User: The target is a myosin essential light chain from a scyphozoan jellyfish, and the starting design is a 66-residue minibinder.

Target: MDDTLTEEEQIEEMKDCYSIFDRVGDMKVDHDRIIDVLRSLGLNPLTADVNKCLGDSKLVNTRVDFETFYGIYKQLSKTPATGSYDDMVEGLGTMDRETSGVVNSAELRLILMNIGDKMTEDLIDPILAPHEDSSHHVVYRDMIRRVMAG

Starting binder: PPPRDRPYSPETRRRVYRARAYLLLGARGEATPEQYREAVRILRENGENPAELLLEAAITRREFLQ

This is the structural model for those sequences.
């Protein structure tokens, strides 16, 4: 059964998450990490929308306090979750030099294996293999759509 | 398929939010290998696919693709 949290309890959960990005210990997070906080809390905003919120509030090159972040969170929580699909299609499209709708599987695997702690092949294969064609290219729009559907 | 945010208990939701945070820090090289692997494990145990966040982080940051 779903439990409904009060706003205060929800804010406490959000503060717990926010503190993980706070490298100084003052409950402020660098402006360029705000998008990661939003994603951690379940939002998939367009990068451009996050940048606009930060610019409109004159937060670029600052460390953002939680109260200001919460305002941004509420504003962006009203947008549909489809924004990150468009961002990912655009990002992978930079690898699709011929505008063919595919990207080289080996190149994509190397990029994914080098993010953070390097994804292992057993994590990568289930994501890529269903969308890899006989020429070893990945149909990336279909892959992204499938990943985002769950 | 389940909705984007699942109806977790408060304790599970805290663990999941923290796991997502460490995953995204790890994608920037800002978490220990242990923190990153634990984040992957926690997300998978709770039925989440860490690939969504990893792909989003890797692709939209562009510095990694350059």
């Amino acid at each position: 059964m779903d439990d409904t949290l009060t706003e205060e309890e929800q804010i406490e959960e959000m503060k717990d998450c926010y503190s993980i990005f706070d490298r100084v210990g003052d409950m402020k997070v660098d402006h360029d990490r705000i998008i990661d906080v939003l994603r951690s809390l379940g939002l998939n905003p367009l990068t451009a929308d996050v940048n606009k919120c930060l610019g409109d509030s004159k937060l670029v090159n600052t460390r953002v306090d939680f109260e200001t972040f919460y305002g941004i969170y509420k504003q962006l929580s009203k947008t549909p979750a489809t924004g990150s699909y468009d961002d990912m299609v655009e990002g992978l499209g930079t690898m699709d030099r011929e505008t063919s709708g595919v990207v080289n599987s080996a190149e994509l695997r190397l990029i994914l294996m080098n993010i953070g702690d390097k994804m292992t092949e057993d994590l990568i294969d289930p994501i890529l293999a269903p969308h890899e064609d006989s020429s070893h290219h990945v149909v990336y729009r279909d892959m992204i759509r499938r990943v985002m559907a769950g | 398929p389940p909705p984007r945010d699942r109806p977790y208990s408060p304790e599970t939701r805290r663990r999941v939010y923290r796991a997502r945070a460490y995953l995204l820090l790890g994608a920037r090289g800002e978490a220990t290998p242990e923190q990153y692997r634990e984040a992957v494990r926690i997300l998978r145990e709770n039925g989440e696919n860490p690939a969504e966040l990893l792909l989003e982080a890797a692709i939209t940051r562009r510095e990694f693709l350059q």

What is the site like?

Reply: It is mostly helical, with hydrophobic patches among charged side chains and loops. Every structure and outcome here is predicted, and none rests on measured binding.

User: Round 1 mutates the binder with A21M and R44G. What happens?

Reply: Ala21, in helix 1, rests against target Ile20 and Phe21; Arg44, in helix 2, grazes target Leu123. The variant ranks far worse than the start. Methionine also reaches target Cys17, Ser40 and Leu41, but the binder moves and its Arg18 loses a salt bridge to target Asp16. Crowding is a possible cause.

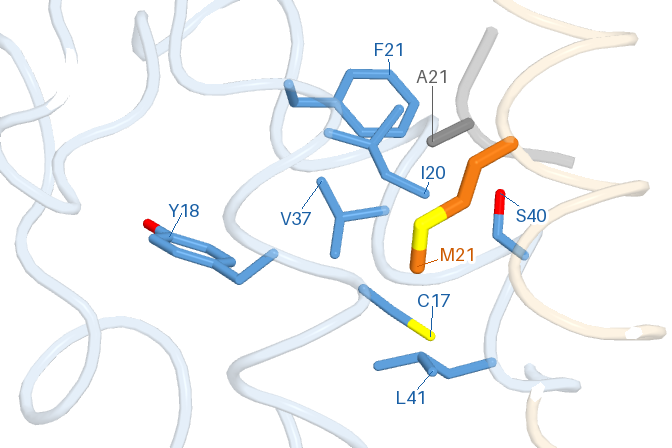
A21M near target Cys17, Ile20 and Phe21, with the old side chain gray, the new one orange and target residues blue. These views use one predicted model apiece and draw its polar contacts as dashes; only those that persist from model to model count as bonds in the text.

User: What about L24R with I59A?

Reply: Leu24 touches target Asp36, and Ile59, in helix 3, meets target Met88, Gly91 and Leu92. This pair ranks worse. Arg24 sits near the like charge of target Arg39, while alanine no longer reaches Gly91. Repulsion and thinner packing may both contribute.

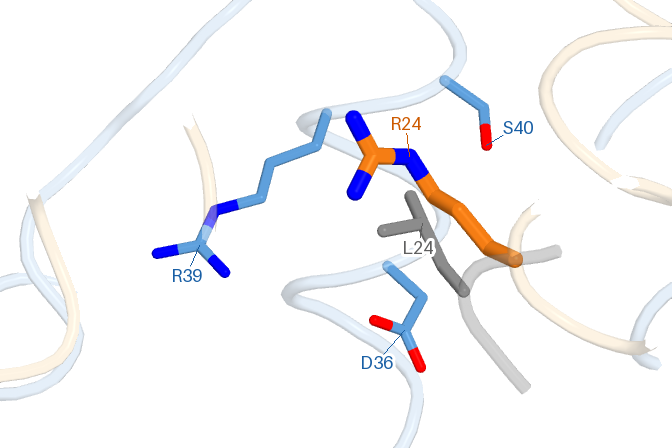
L24R with target Asp36, Arg39 and Ser40.

User: And P7H with E34Q?

Reply: Neither Pro7, in the opening loop, nor Glu34, in helix 2, has a lasting target contact. The ranking is about level. Their replacements also stay clear, which probably explains the tolerance.

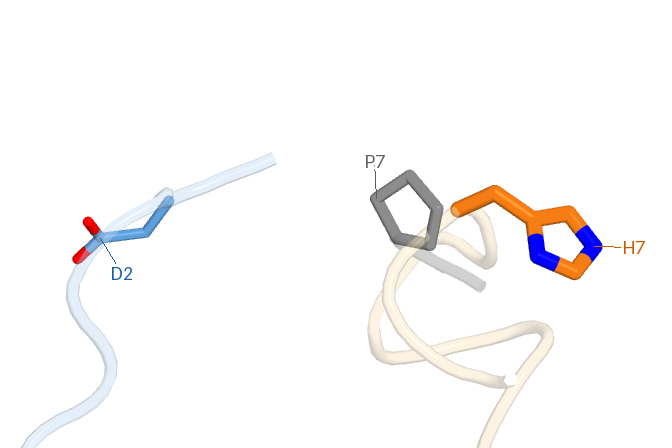
P7H with target Asp2.

User: How do E30D and R62Y fare?

Reply: Loop residue Glu30 forms salt bridges with target Arg23 and Arg33, and Arg62, in helix 3, with target Glu90. The result ranks far worse. Asp30 loses its partners, Tyr62 lies against target Met95, Ile111 and Ile115, and the binder repositions. The new packing seemingly cannot offset the lost charge pairs.

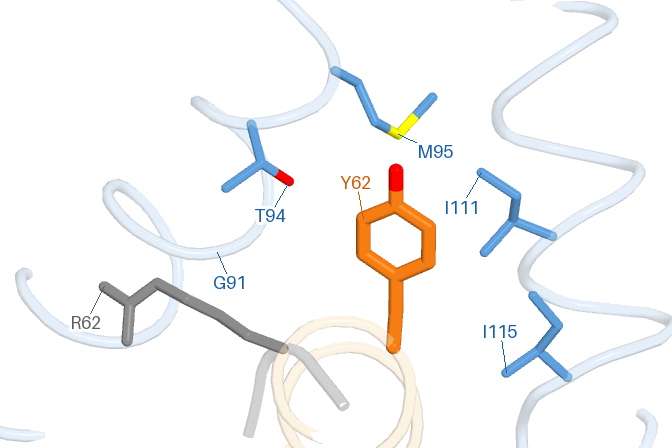
R62Y with target Met95, Ile111 and Ile115, the old binder overlaid on the new pose.

User: Round 5 is D5H with R20Y.

Reply: Asp5, in the opening loop, brushes target Leu41 and Gly42. Arg20, in helix 1, lies against target Ser40 and hydrogen-bonds to its backbone. The design ranks worse. His5 loses touch, and Tyr20 keeps the packing without the bond, which may be part of the cost.

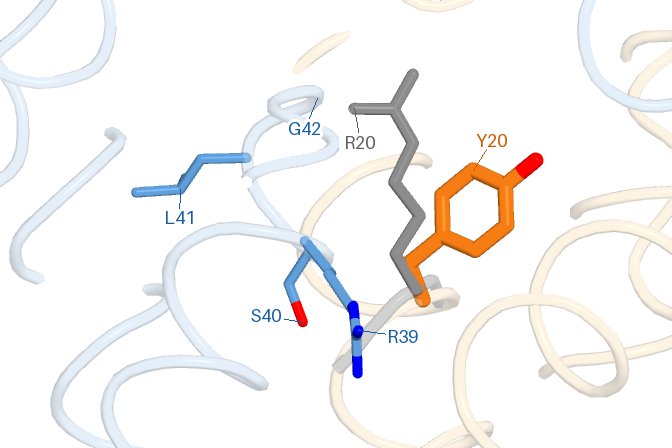
R20Y with target Arg39 through Gly42.

User: What do R20S and E30K do?

Reply: They replace the arginine at target Ser40 and the glutamate paired with target Arg23 and Arg33. Together they rank far worse. No reliable binding arrangement emerges, so contacts cannot explain it, though lysine would plausibly repel those arginines.

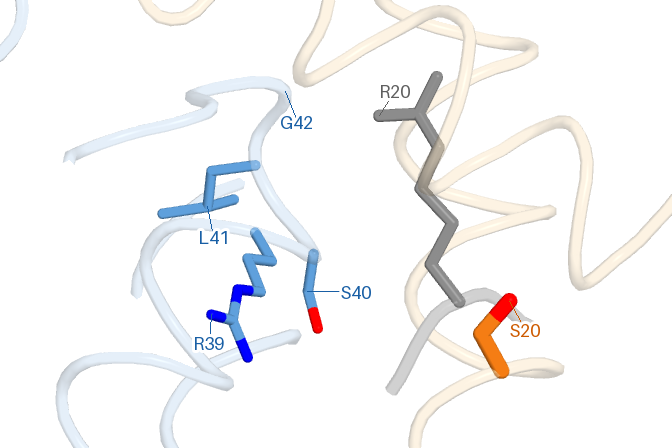
R20S overlaid on the earlier pose, near target Ser40.

User: And R20L with A27K?

Reply: Arg20 bonds to target Ser40, while Ala27, late in helix 1, skims target Ile115 and Gly116. This ranks far worse. Leucine touches Ser40 without bonding, lysine reaches target Asp117 and Lys118, and the binder sits differently. Either mutation could be responsible.

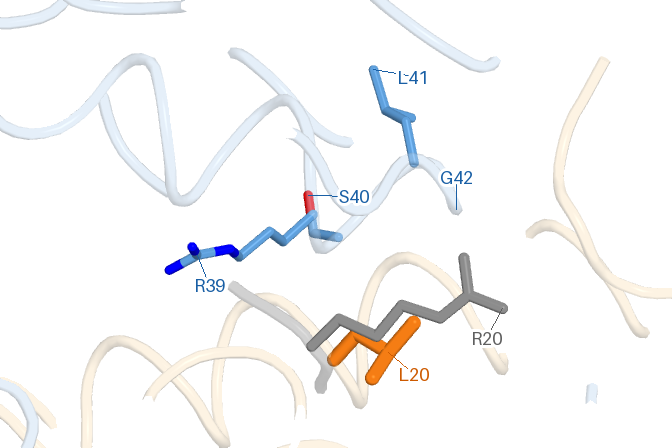
R20L with target Ser40 and its neighbours.

User: Round 8 pairs E30D with R37Q.

Reply: Glu30 bridges to target Arg23 and Arg33; Arg37, in helix 2, has no stable partner. The variant ranks about the same. Asp30 keeps the Arg33 bridge and Gln37 stays free. A shorter acid can apparently serve, which points toward R62Y as the problem in round 4.

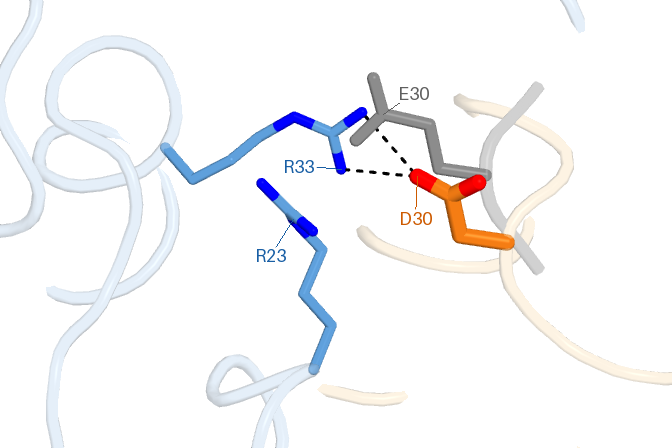
E30D with target Arg23 and Arg33.

User: What about A21L with F64Y?

Reply: Ala21 sits against target Ile20 and Phe21, and Phe64, in helix 3, against target Ile111. The combination ranks far worse, with no dependable pose to inspect. As with methionine, extra bulk at 21 may not fit, although neither substitution is tested alone.

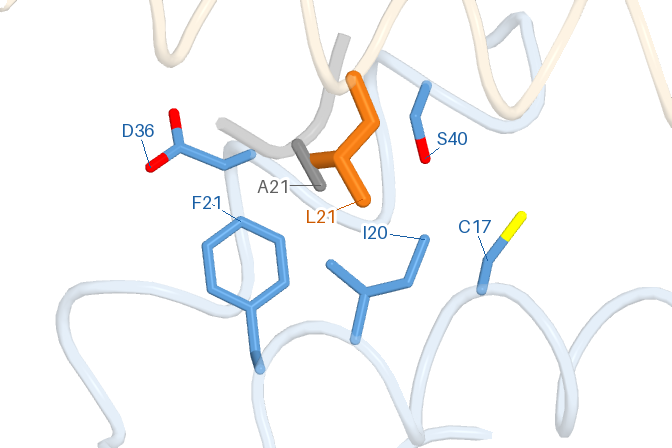
A21L near target Cys17, Ile20, Phe21 and Ser40.

User: Next are P7K and A57Y.

Reply: Pro7 and helix 3's Ala57 both lack steady partners. The ranking hardly moves. Lys7 stays free, and Tyr57 only grazes target Asp36, Arg39 and Ile115, presumably too lightly to matter.

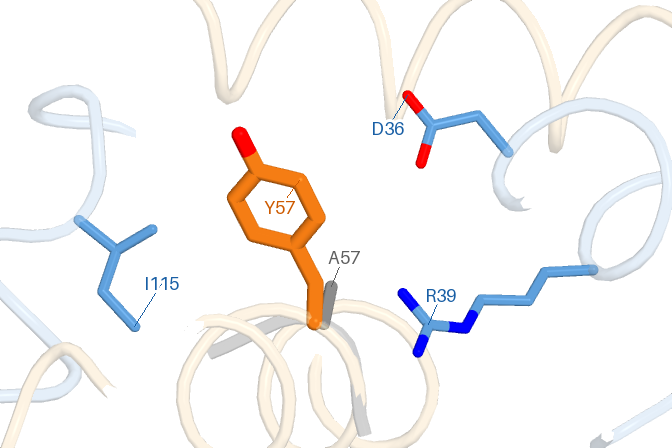
A57Y with target Asp36, Arg39 and Ile115.

User: How about G26A and L65I?

Reply: Gly26, in helix 1, brushes target Ile115 and Asp117; Leu65, in helix 3, brushes target Thr94. This ranks level with the start, still the running best. Ala26 skims Ile115 and Ile65 loses touch, so these modest swaps appear peripheral.

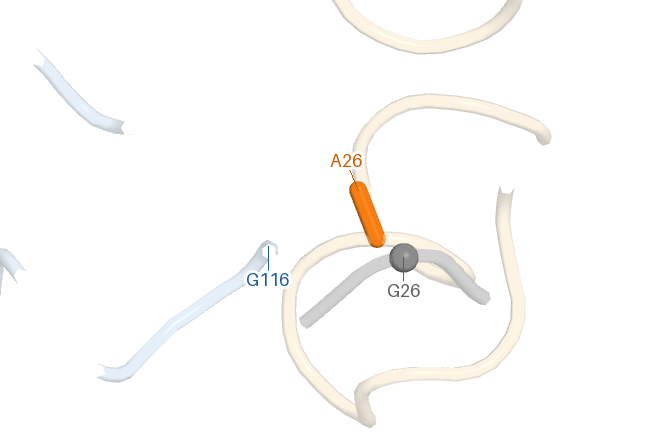
G26A with target Gly116.

User: Round 12 brings T60E and E63R.

Reply: In helix 3, Thr60 hydrogen-bonds to target Arg39, and Glu63 has no regular partner. The pair ranks better and becomes the running best. Glu60 nestles against target Leu46 and Thr47, bonding to the threonine's side chain and backbone. Arg63 forms a salt bridge and a backbone hydrogen bond with target Asp87. Longer reach and complementary charge probably help, but the credit cannot be divided.

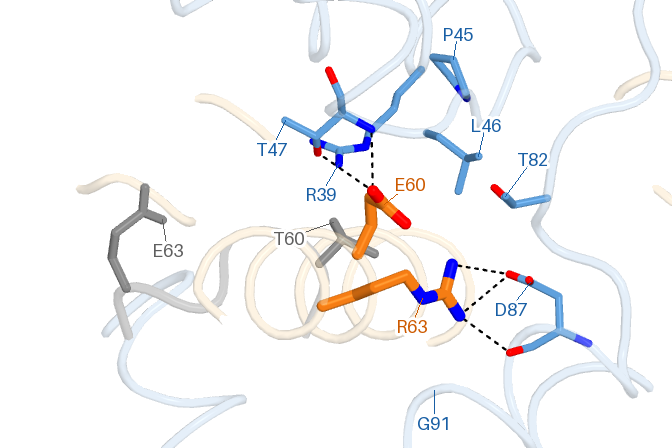
T60E and E63R with target Arg39, Leu46, Thr47 and Asp87.

User: What follows from E56R and R61L?

Reply: Also in helix 3, Glu56 now touches target Asn44, Gly83 and Met88, while Arg61 touches target Ile115 and bonds to the backbone of target Asn114. The design ranks better, so both mutations join the running best. Arg56 keeps those neighbours and adds a hydrogen bond to Gly83's backbone; Leu61 rests on Asn114. Binder Ala27 trades its backbone bond with target Gly116 for bonds with target Lys118 and Met119. The gain may come from this wider settling as well as the new side chains.

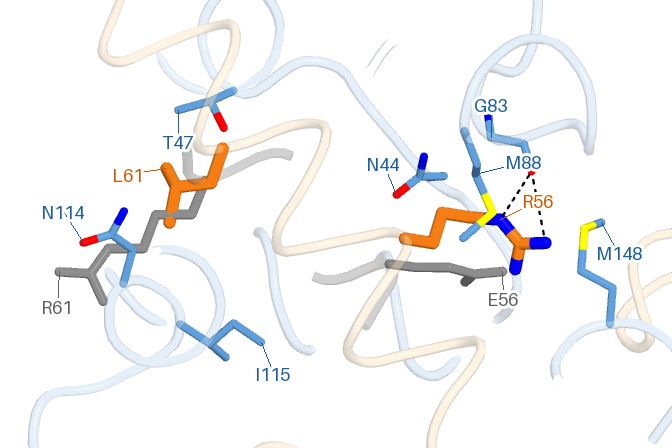
E56R and R61L with target Asn44, Gly83, Met88, Asn114 and Ile115.

User: And P1E with G29P?

Reply: Pro1 has no persistent contact, and Gly29, just past helix 1, grazes target Lys118. Against the running best, this ranks far worse. Neither replacement engages the target, the binder moves, and its Ala27 loses the bond to Lys118. Proline may restrict a turn that needs glycine's flexibility.

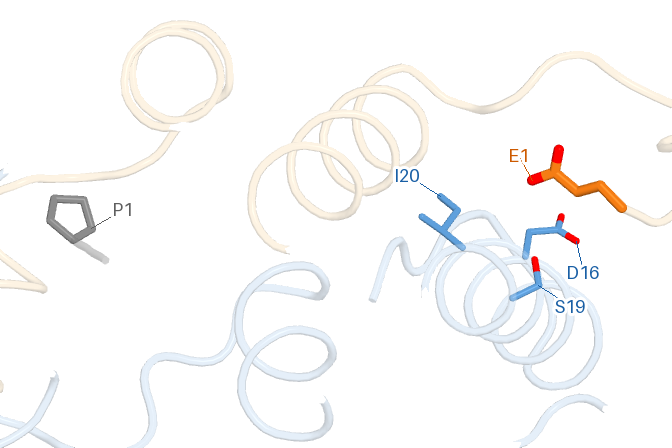
P1E near target Asp16, Ser19 and Ile20, the old binder overlaid on the new pose.

User: Round 15 is Y17R with A58H.

Reply: Tyr17, in helix 1, covers target Cys17 and Leu41; Ala58, in helix 3, meets target Ile111, Leu112 and Ile115. The variant ranks far worse. Arg17 gains a salt bridge to target Glu13 but leaves Cys17, His58 leaves Ile111, and the binder is displaced. These hydrophobic patches probably suit the more polar replacements poorly.

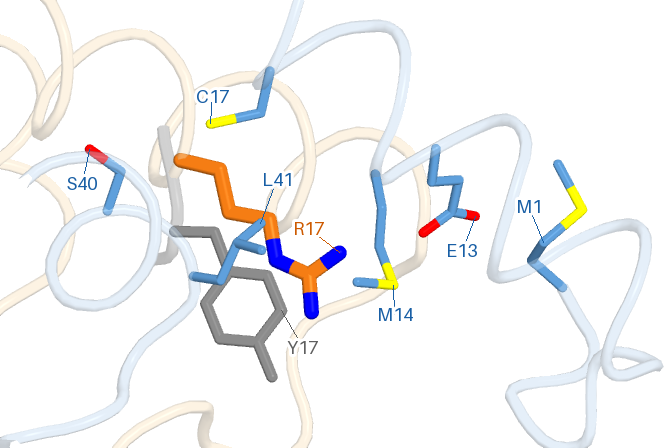
Y17R with target Glu13, Cys17 and Leu41.

User: What about R20Q with F64M?

Reply: Arg20 still bonds to target Ser40, and Phe64 now lies against target Thr47 and Ala48. These rank far worse. Glutamine preserves the Ser40 bond, whereas methionine only grazes target Asp32, and binder Ala27 loses target Met119. Keeping that bond is evidently not enough; the loss of arginine itself or of the aromatic ring may matter.

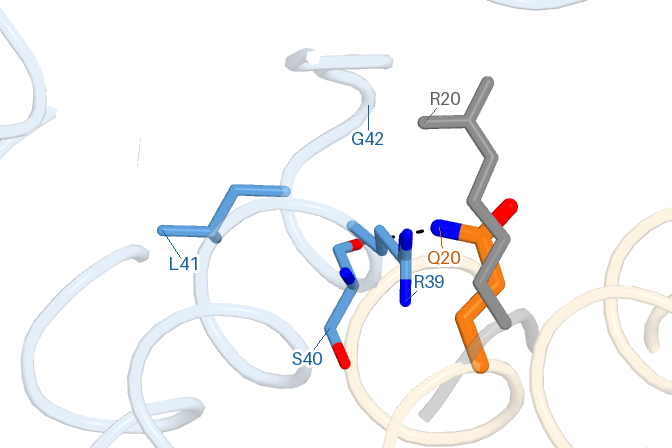
R20Q with target Ser40 and adjacent residues.

User: How do Y36F and G47D do?

Reply: Tyr36, in helix 2, touches target Leu123, and Gly47, in the following loop, skims target Gly150. The design ranks worse. Both replacements lose contact, and binder Asn49 leaves Gly150. A disturbed loop is one possible reason.

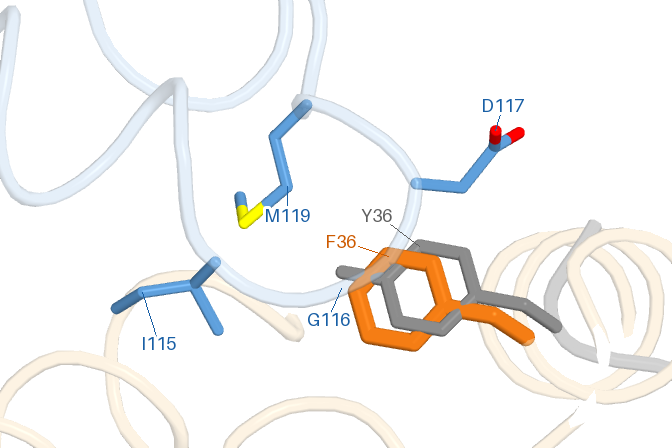
Y36F near target Ile115, Asp117 and Met119, the old binder overlaid on the new pose.

User: And Y36I with N49W?

Reply: Tyr36 meets target Leu123, while loop residue Asn49 meets target Val147 and Gly150. This pair ranks far worse. Ile36 retains Leu123, and Trp49 swaps Gly150 for target His131. Binder Ala21 loses a backbone bond to target Ser40, and binder Ala27 no longer rests against target Met119. The bulky tryptophan may unsettle the fit, but the cause is unclear.

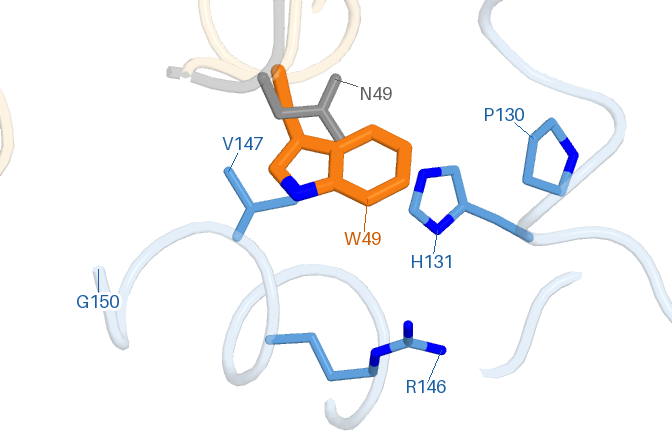
N49W with target His131, Val147 and Gly150.

User: Which design comes out best?

Reply: The one from round 13, carrying T60E, E63R, E56R and R61L, ranks far better than the start and has a confidently predicted interface.

Final binder: PPPRDRPYSPETRRRVYRARAYLLLGARGEATPEQYREAVRILRENGENPAELLLRAAIELRRFLQ

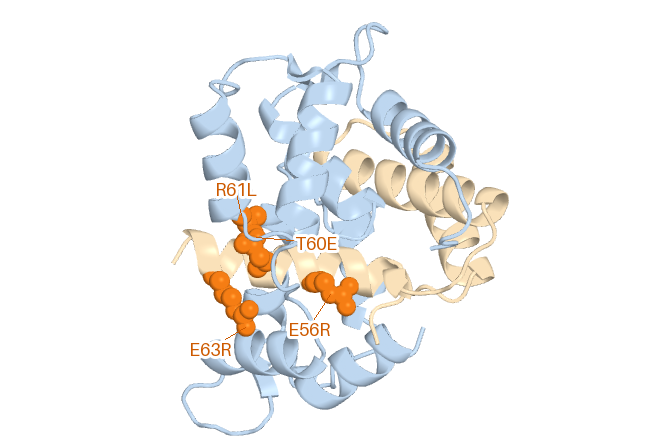
The final complex, target pale blue and binder pale orange, with side chains that differ from the start as orange spheres.

User: So what does this target want from a binder?

Reply: The predictions favor two main contact helices, though paired mutations leave individual roles uncertain. On helix 1, they favor aromatic Tyr17 over target Cys17 and Leu41, small Ala21 against target Ile20 and Phe21, and Arg20 at target Ser40. Ala27 lies close to the target's Lys118 and Met119 backbone, followed by a flexible Gly29 and an acid at 30 for target Arg33.

On helix 3, they favor small Ala58 at target Ile111, Leu112 and Ile115, hydrophobic Ile59 at target Met88 and Leu92, and keeping Arg62 and Phe64. Long polar side chains suit the surrounding sites: Arg56 at target Gly83, Glu60 at target Thr47 and Arg63 at target Asp87, accompanied by Leu61 at target Asn114.

They disfavor bulk at binder positions 21, 49 and 58, proline at 29, positive charge at 24 or 30, and replacing Arg20 or Tyr36. Extra contacts count for little when the rest of the binder loses its fit.